Designing a nanobody against a condensation domain-containing protein

The target is a condensation domain-containing protein from Granulicella mallensis, and the sequence used here may be just one domain of it. Its binding site combines a helical stretch with neighbouring loops. The binder is a nanobody of 125 residues.

Target sequence: MQQSAEKSIWIGMAAVKPRPGSETLSGSVSGAFVNVLTWASDSFEFREKAKELMDYLALDLIGVEDEEPLSERQKTGDMEPDITQIALEMKDNLRSIRYTTFHTWTETNA

Starting nanobody: EVQLLESGGGLVQPGGSLRLSCAASGRTSRIIAMGWFRQAPGKGREFVATIGWNSDSTYYGDSVKGRFTISRDNSKNTAYLQMNSLRAEDTAVYYCAAAGLNGYFSLDEEGFKYWGQGTQVTVSS

Residues are numbered sequentially along each chain, not by an antibody scheme. All structures and outcomes here are computed predictions, not laboratory measurements.

The target's helix presents Glu52, Leu53, Asp55, Tyr56 and Leu57, while one loop supplies Asn93 and the run from Arg95 to Tyr99. At the start, the binder's CDR1 and CDR2 lie mainly against the helix. Its CDR3 follows the loop through backbone hydrogen bonds, with Phe105 reaching both surfaces. Each trial makes replacements in the working design, the best so far, and is compared with it.

1. Assuming the binder acquires G52A, the complex is predicted to be about as stable as before. Gly52, in CDR2, only grazes the target's Tyr56, and alanine does the same. The binder's Ile32 picks up packing against that ring, without an apparent net benefit. The starting sequence remains the working design.

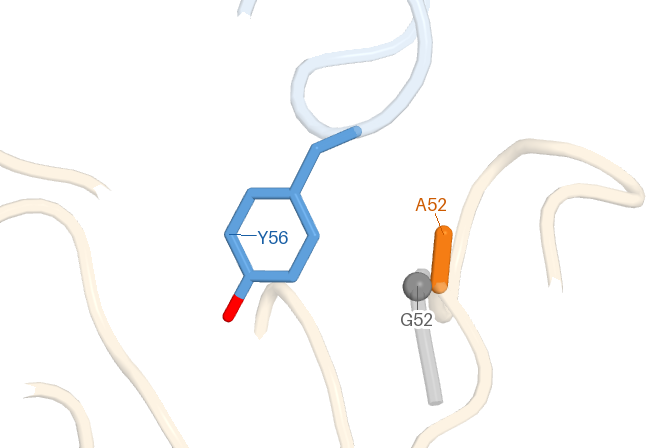
G52A beside the target's Tyr56, with the old side chain gray, the new one orange and target residues blue. Each close-up shows one of several predicted models, with close polar atoms joined by dashes; the description keeps to bonds found in a majority of the models.

2. Outcome of A33G: a large predicted stabilization of the complex. Ala33, in CDR1, packs against the target's Tyr56, whereas glycine hardly reaches it. In exchange, the binder's Ile32 packs on Tyr56, Thr50 hydrogen-bonds to it and Ser55 bonds to its backbone. Removing a methyl group plausibly lets the tyrosine settle among better partners. A33G is carried forward.

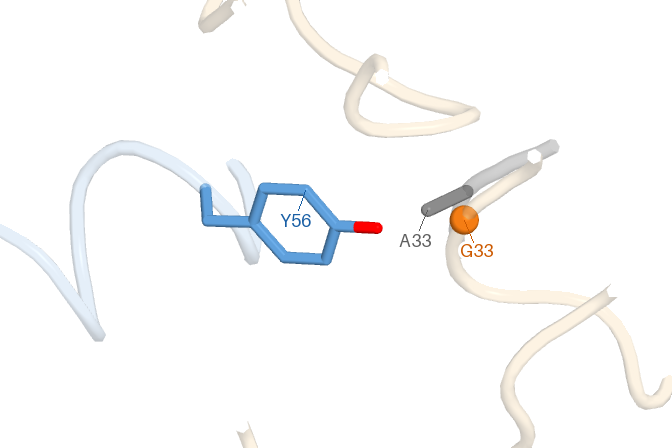
A33G and the target's Tyr56.

3. The binder, now carrying Gly33, is altered by G52A. Its predicted grip is thereby loosened. Unlike glycine, Ala52 packs against the target's Tyr56, but the hydrogen bonds from the binder's Thr50 and Ser55 to that residue disappear. Those bonds were absent in trial 1, which may be why the same replacement cost nothing there. The working design keeps Gly52.

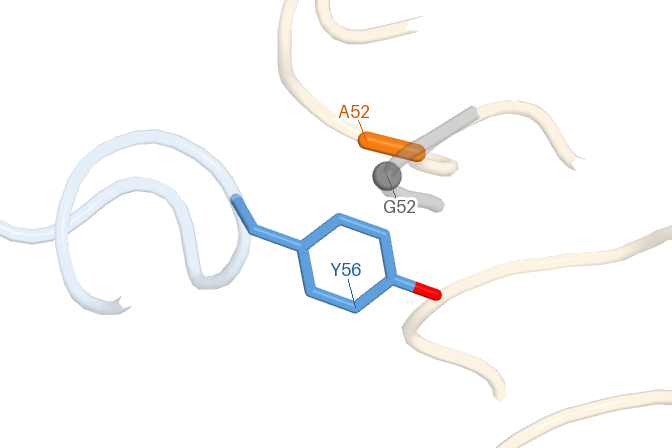
G52A and the target's Tyr56.

4. With G52A and Y104N together, the complex is expected to be more stable. Ala52 again packs on the target's Tyr56 at the expense of the same hydrogen bonds, and the binder's Ile32 leaves the target's Leu57. In CDR3, Asn104 trades the tyrosine's hydrogen bond to the target's Glu89 for one to Ser96, while still resting on Arg98. Since G52A alone was unfavorable, the gain points to Y104N, perhaps because a smaller polar group fits this loop better. Both replacements are carried forward.

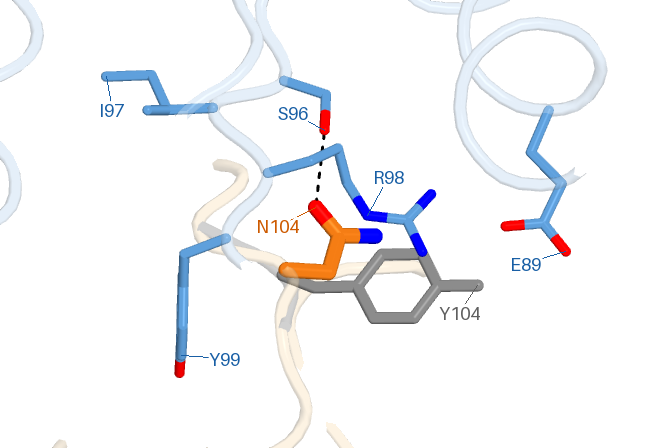
Y104N with the target's Glu89, Ser96, Ile97, Arg98 and Tyr99.

5. The binder is altered by A52L and F105Y, and the complex is predicted to be much less stable. No reliable binding arrangement emerges. In the working design, Ala52 sits against the target's Tyr56, and Phe105 packs among the target's Glu52, Leu53, Tyr56 and Ile97. Either a longer branched chain or an added hydroxyl could crowd this region, but the trial cannot separate them. Neither is kept.

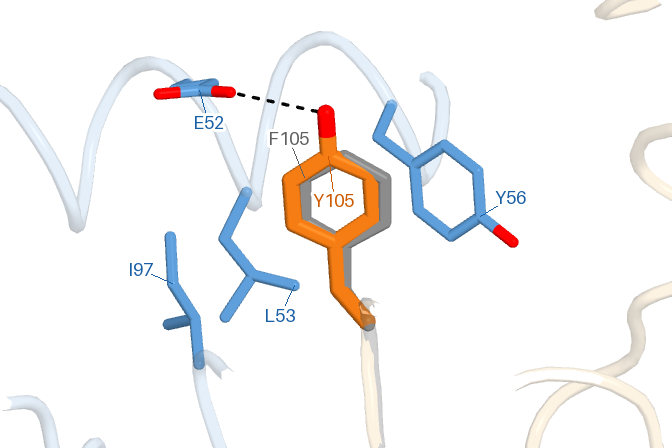
F105Y with the target's Glu52, Leu53, Tyr56 and Ile97.

6. The binder is altered by L107Y. Its modelled grip is thereby greatly loosened. Leu107, in CDR3, only brushes the target's Arg95, whereas tyrosine packs against it and hydrogen-bonds to the target's Glu52. The binder's Thr50 and Tyr59 also gain contacts with the target's Tyr56. These additions do not explain the decline, and they show that more contacts need not mean a better design. Leu107 stays.

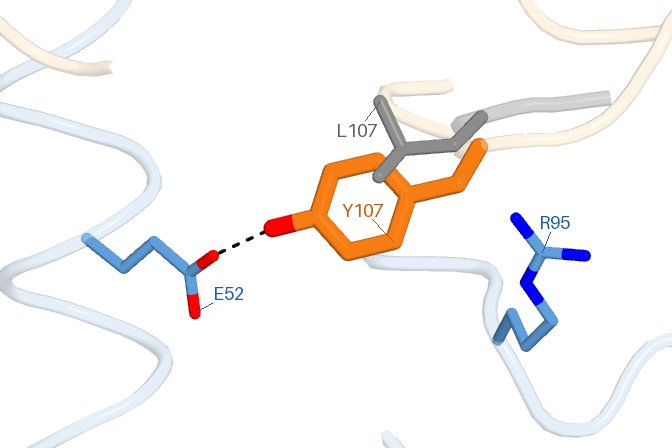
L107Y with the target's Glu52 and Arg95.

7. Assuming the binder acquires F105M and D108T, the complex is predicted to be far less stable. Met105 keeps the phenylalanine's partners, and Thr108, further along CDR3, keeps the aspartate's hydrogen bond to the target's Asn93. The binder's Tyr59 gains packing on the target's Tyr56 as Ser57 loses it. Such similar contacts explain little, though giving up a rigid ring or a negative charge could matter. The pair is dropped.

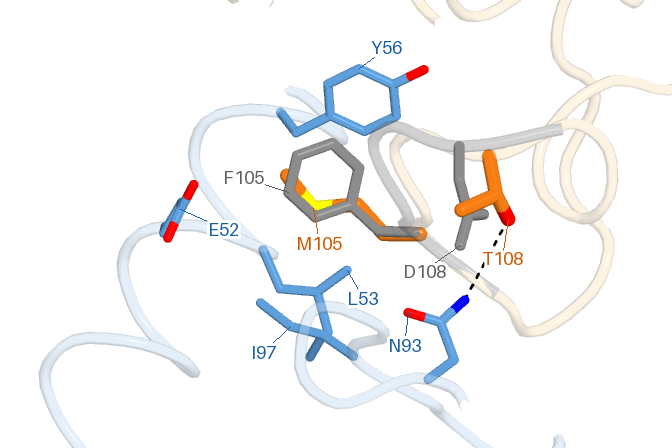
F105M and D108T with the target's Glu52, Leu53, Tyr56, Asn93 and Ile97.

8. Outcome of S55G with N102Q: a large computed destabilization. In CDR2, Ser55 bonds to the backbone of the target's Asp55 and packs on Ala58, while glycine retains only a faint touch on Ala58. In CDR3, Gln102 loses the backbone hydrogen bond that asparagine made to the target's Tyr99. The binder's Tyr59 also leaves the target's Glu52, and Leu101 leaves Leu57. New contacts with the target's Tyr56 apparently cannot offset losses on both helix and loop. Neither replacement is kept.

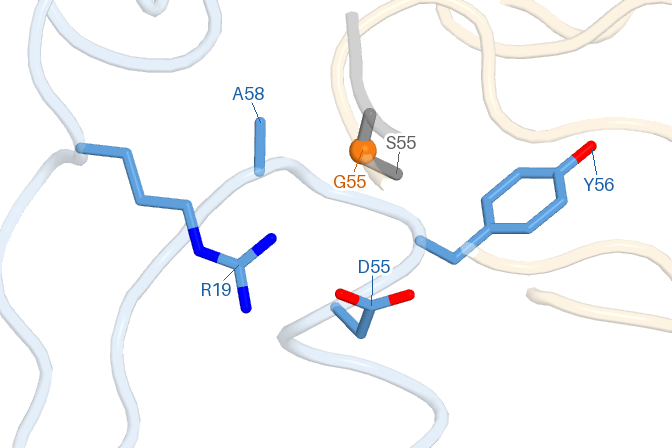
S55G with the target's Arg19, Asp55, Tyr56 and Ala58.

9. The binder is altered by N104V and F105V, and its predicted grip is much weaker. Val104 still packs on the target's Arg98 but has no polar group to bond to Ser96. Val105 preserves the backbone bond to the target's Ile97 and packing on Leu53 and Tyr56, yet no longer packs on Glu52 or Ile97. Valine may be too short to span helix and loop, although either replacement could be responsible. The working design is unchanged.

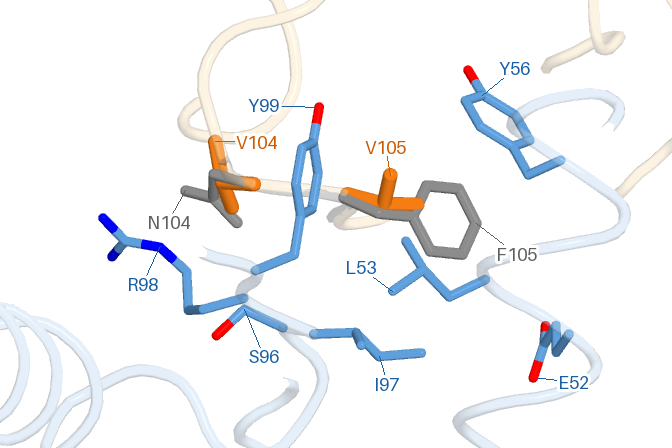
F105V and N104V with the target's Glu52, Leu53, Tyr56 and Ser96 through Tyr99.

10. Given S106R and E110R, the complex is expected to be far less stable. The variant finds no convincing placement on the target. Before the change, the binder's Ser106 and Glu110, both in CDR3, hydrogen-bond to the target's Asn93, and Ser106 also packs on Ser96. Long, positive side chains plausibly suit neither this close network nor a loop that already carries Arg95 and Arg98. Both replacements are discarded.

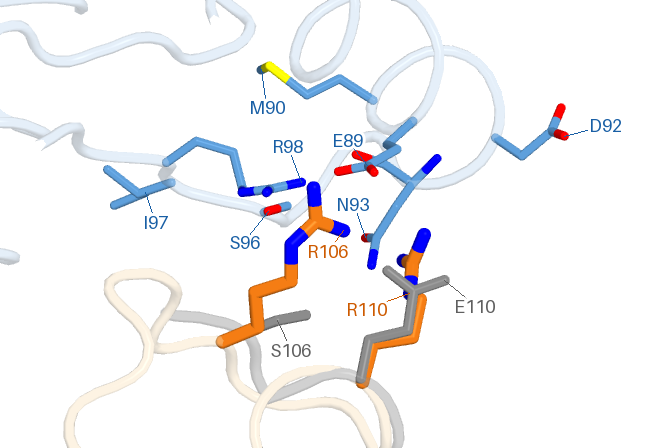
S106R and E110R laid onto the working design's pose, near the target's Glu89, Asn93, Ser96 and Arg98.

11. Outcome of A52R with S55A: the complex is strongly destabilized in the prediction. Again, no dependable arrangement is found. Arginine puts a long, charged chain where the binder's Ala52 met the target's Tyr56, and alanine removes the hydroxyl with which Ser55 bonded to the backbone of the target's Asp55. Crowding and the missing hydroxyl are both possible causes. Neither replacement is carried forward.

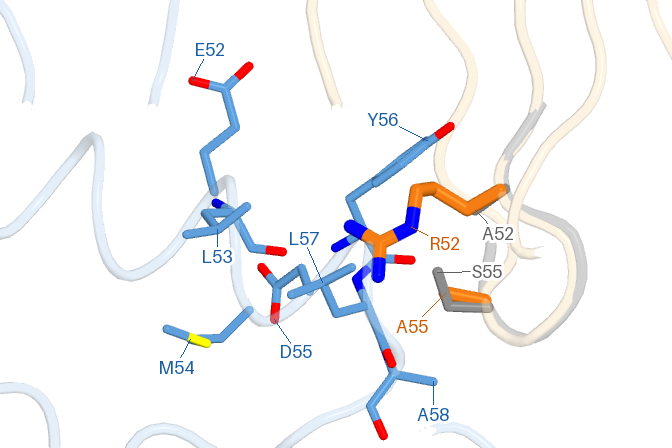
S55A and A52R laid onto the working design's pose, beside the target's Glu52 through Ala58.

12. The binder is altered by S57P and N104S. Its predicted grip is thereby tightened. In CDR2, Pro57 packs on the target's Asp55, where serine packed on Tyr56. Ser104 gives up the asparagine's bond to the target's Ser96 and its packing on Arg98, and only skims the loop. Meanwhile the binder's Glu110 bonds to Ser96, Thr50 regains its bond to Tyr56, and Ile32 returns to the target's Leu57. Proline may stiffen CDR2 and serine may leave its neighbours room, but neither can be credited alone. Both enter the working design.

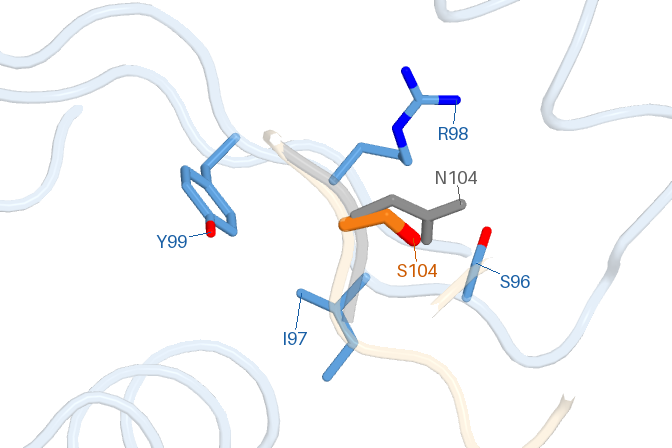
N104S with the target's Ser96, Ile97, Arg98 and Tyr99.

13. Assuming the binder acquires A52T and D108L, the complex is predicted to be much less stable. The binder has no trustworthy position on the target. Threonine introduces a branch where Ala52 packed on the target's Tyr56, and leucine cannot reproduce the side-chain hydrogen bond from Asp108 to the target's Asn93. Either change might be disruptive, and both are dropped.

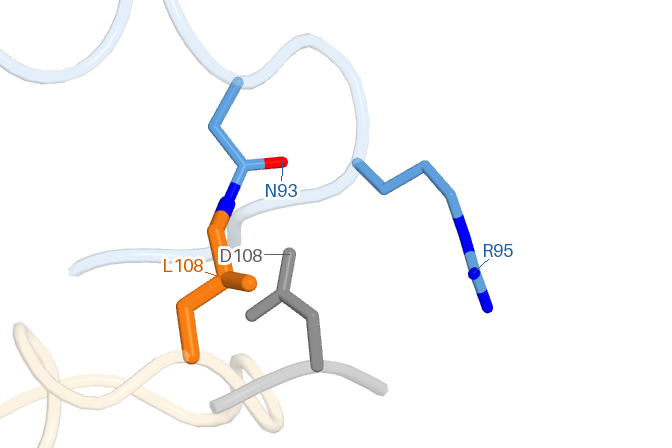
D108L with the target's Asn93 and Arg95.

14. Outcome of G103D with S104G: a large drop in computed stability. The backbone of the binder's Gly103 bonds to the target's Arg98 and Tyr99, but aspartate keeps only the link to Arg98. Gly104, like serine, makes just glancing contact. The binder's Leu101 loses its packing on the target's Leu57, Tyr99 and Phe102, despite gains elsewhere at Tyr56 and Asn93. This part of CDR3 may need a backbone shape that glycine at 103 allows, though added flexibility at 104 could also contribute. The pair is not kept.

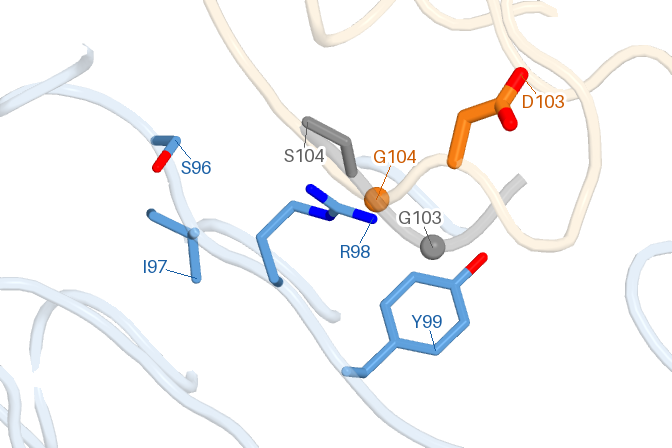
G103D and S104G with the target's Ser96, Ile97, Arg98 and Tyr99.

15. The binder is altered by D108G. Its modelled grip is thereby loosened. Asp108 hydrogen-bonds to the target's Asn93, whereas glycine has no lasting contact. The bonds from the binder's Ser106 to Asn93 and from Glu110 to Ser96 vanish too. This lone replacement suggests that the aspartate helps organize the surrounding polar network. Asp108 stays.

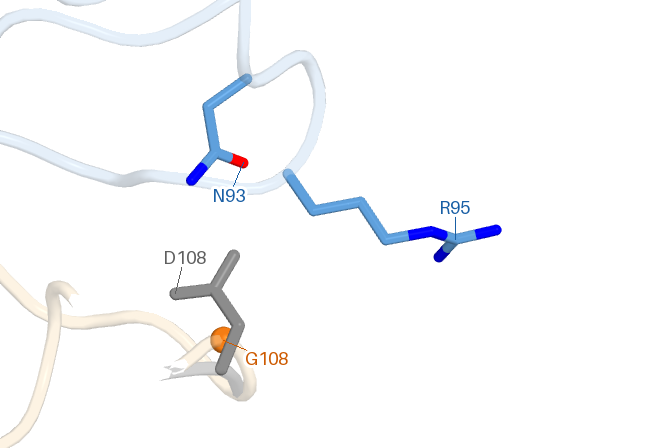
D108G with the target's Asn93 and Arg95.

16. With F105L and D108G, the complex is expected to be far less stable. Leu105 keeps most of the phenylalanine's contacts but misses the target's Glu52, and Gly108 only grazes Asn93. The binder's Leu101 leaves the target's Leu57 and Phe102, and Asn102 loses its bond to Tyr99, although Ser55 and Pro57 gain contacts with Tyr56. The decline exceeds that of D108G alone, suggesting that leucine is a poor substitute for the ring. Neither replacement is retained.

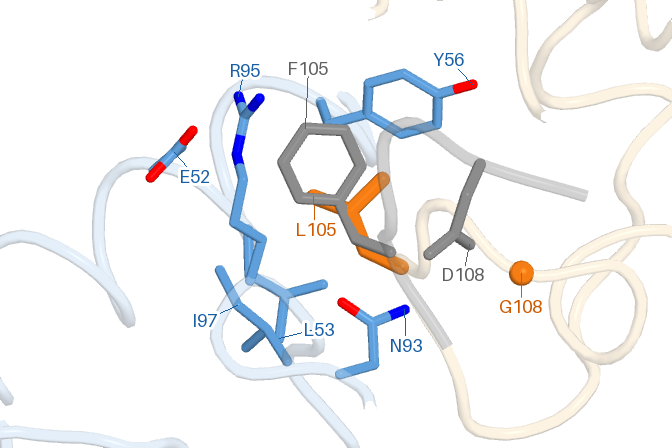
F105L and D108G with the target's Glu52, Leu53, Tyr56, Asn93, Arg95 and Ile97.

17. Outcome of T50I with D108Y: a strong predicted destabilization. Ile50 still packs on the target's Tyr56 but lacks the threonine's hydrogen-bonding hydroxyl. Tyr108 leaves the target's Asn93 to bond to and pack on Arg95. The binder's Tyr59, Ser106 and Glu110 lose their bonds to the target's Glu52, Asn93 and Ser96, respectively. The new arginine contact seems a poor exchange, though the replacements cannot be judged separately. The working design stands.

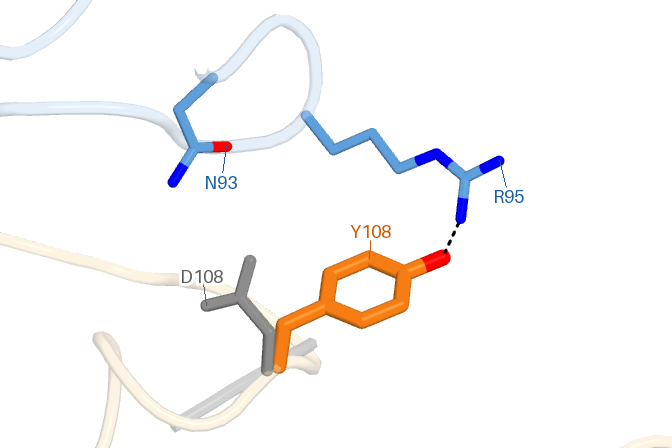
D108Y with the target's Asn93 and Arg95.

18. The binder is altered by A52L and G103L, and its predicted grip is greatly weakened. No credible binding geometry results. Leucine adds bulk both where Ala52 meets the target's Tyr56 and where the backbone of Gly103 bonds to the target's Arg98 and Tyr99. Either close approach may lack room for it. Both replacements are discarded.

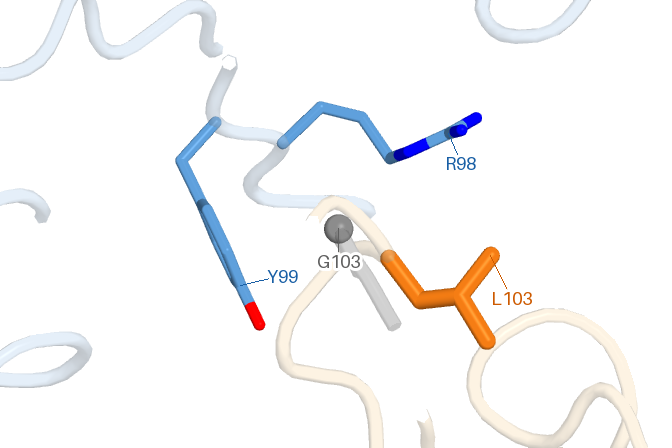
G103L with the target's Arg98 and Tyr99.

19. Assuming the binder acquires S55T, the complex is predicted to be far less stable. Threonine keeps the serine's contacts with the target's Asp55 and Ala58, and adds a hydrogen bond to Arg19 and packing on Tyr56. However, the binder's Tyr59 loses its bond to the target's Glu52, and Ser106 loses its bond to Asn93. The extra methyl group may shift the binder enough to disturb distant contacts. Ser55 stays.

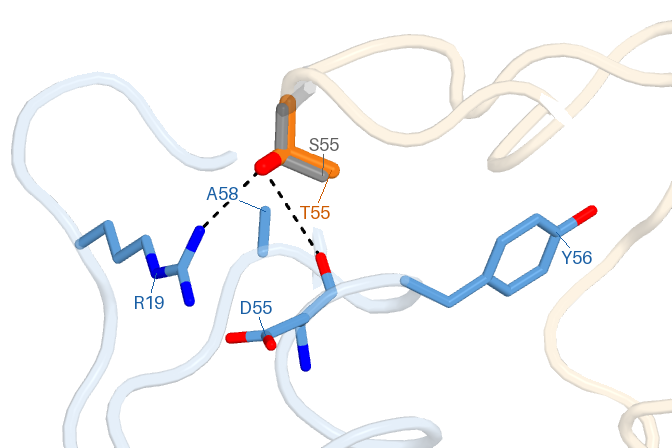
S55T with the target's Arg19, Asp55, Tyr56 and Ala58.

The best design overall is the one from trial 12. It differs from the start by A33G, G52A, S57P and Y104S, its interface is modelled with confidence, and it is predicted to bind far better than the starting nanobody.

Final nanobody: EVQLLESGGGLVQPGGSLRLSCAASGRTSRIIGMGWFRQAPGKGREFVATIAWNSDPTYYGDSVKGRFTISRDNSKNTAYLQMNSLRAEDTAVYYCAAAGLNGSFSLDEEGFKYWGQGTQVTVSS

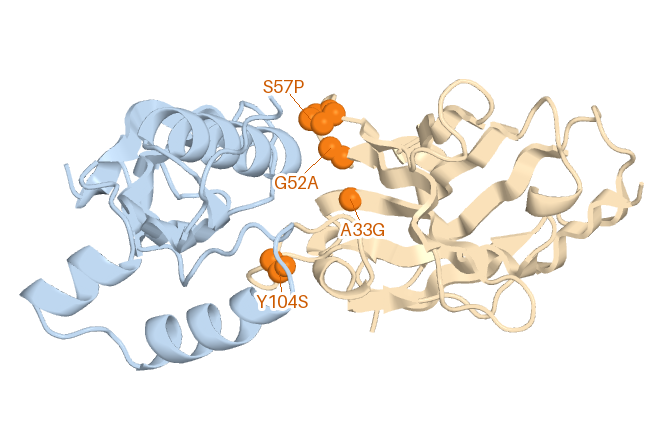
The whole final complex, with the target pale blue, the binder pale orange and side chains that differ from the start as orange spheres.

Along the target's helix, the predictions favor small binder residues around Tyr56. Glycine at 33 gives the clearest single gain. Alanine at 52 is tolerated but is no benefit alone, and every variant with something larger there, always alongside another replacement, lacks a reliable binding arrangement. The binder's Thr50, Ser55 and Tyr59 offer hydroxyls to the target's Tyr56, Asp55 backbone and Glu52, respectively, while Pro57 packs on Asp55.

Between helix and loop, the predictions favor phenylalanine at binder position 105, though its alternatives were tried only in pairs. Leu101 supplies further hydrophobic packing, and Asn102 and Gly103 hold the target's loop through their backbones. A small polar residue suits 104, and Ser106, Asp108 and Glu110 form a polar network around the target's Asn93 and Ser96.

The predictions argue against bulk at binder positions 52 and 103, arginines at 106 and 110, and removing the aspartate at 108. They also disfavor threonine at 55 and tyrosine at 107, each of which adds local contacts yet leaves the modelled complex much less stable.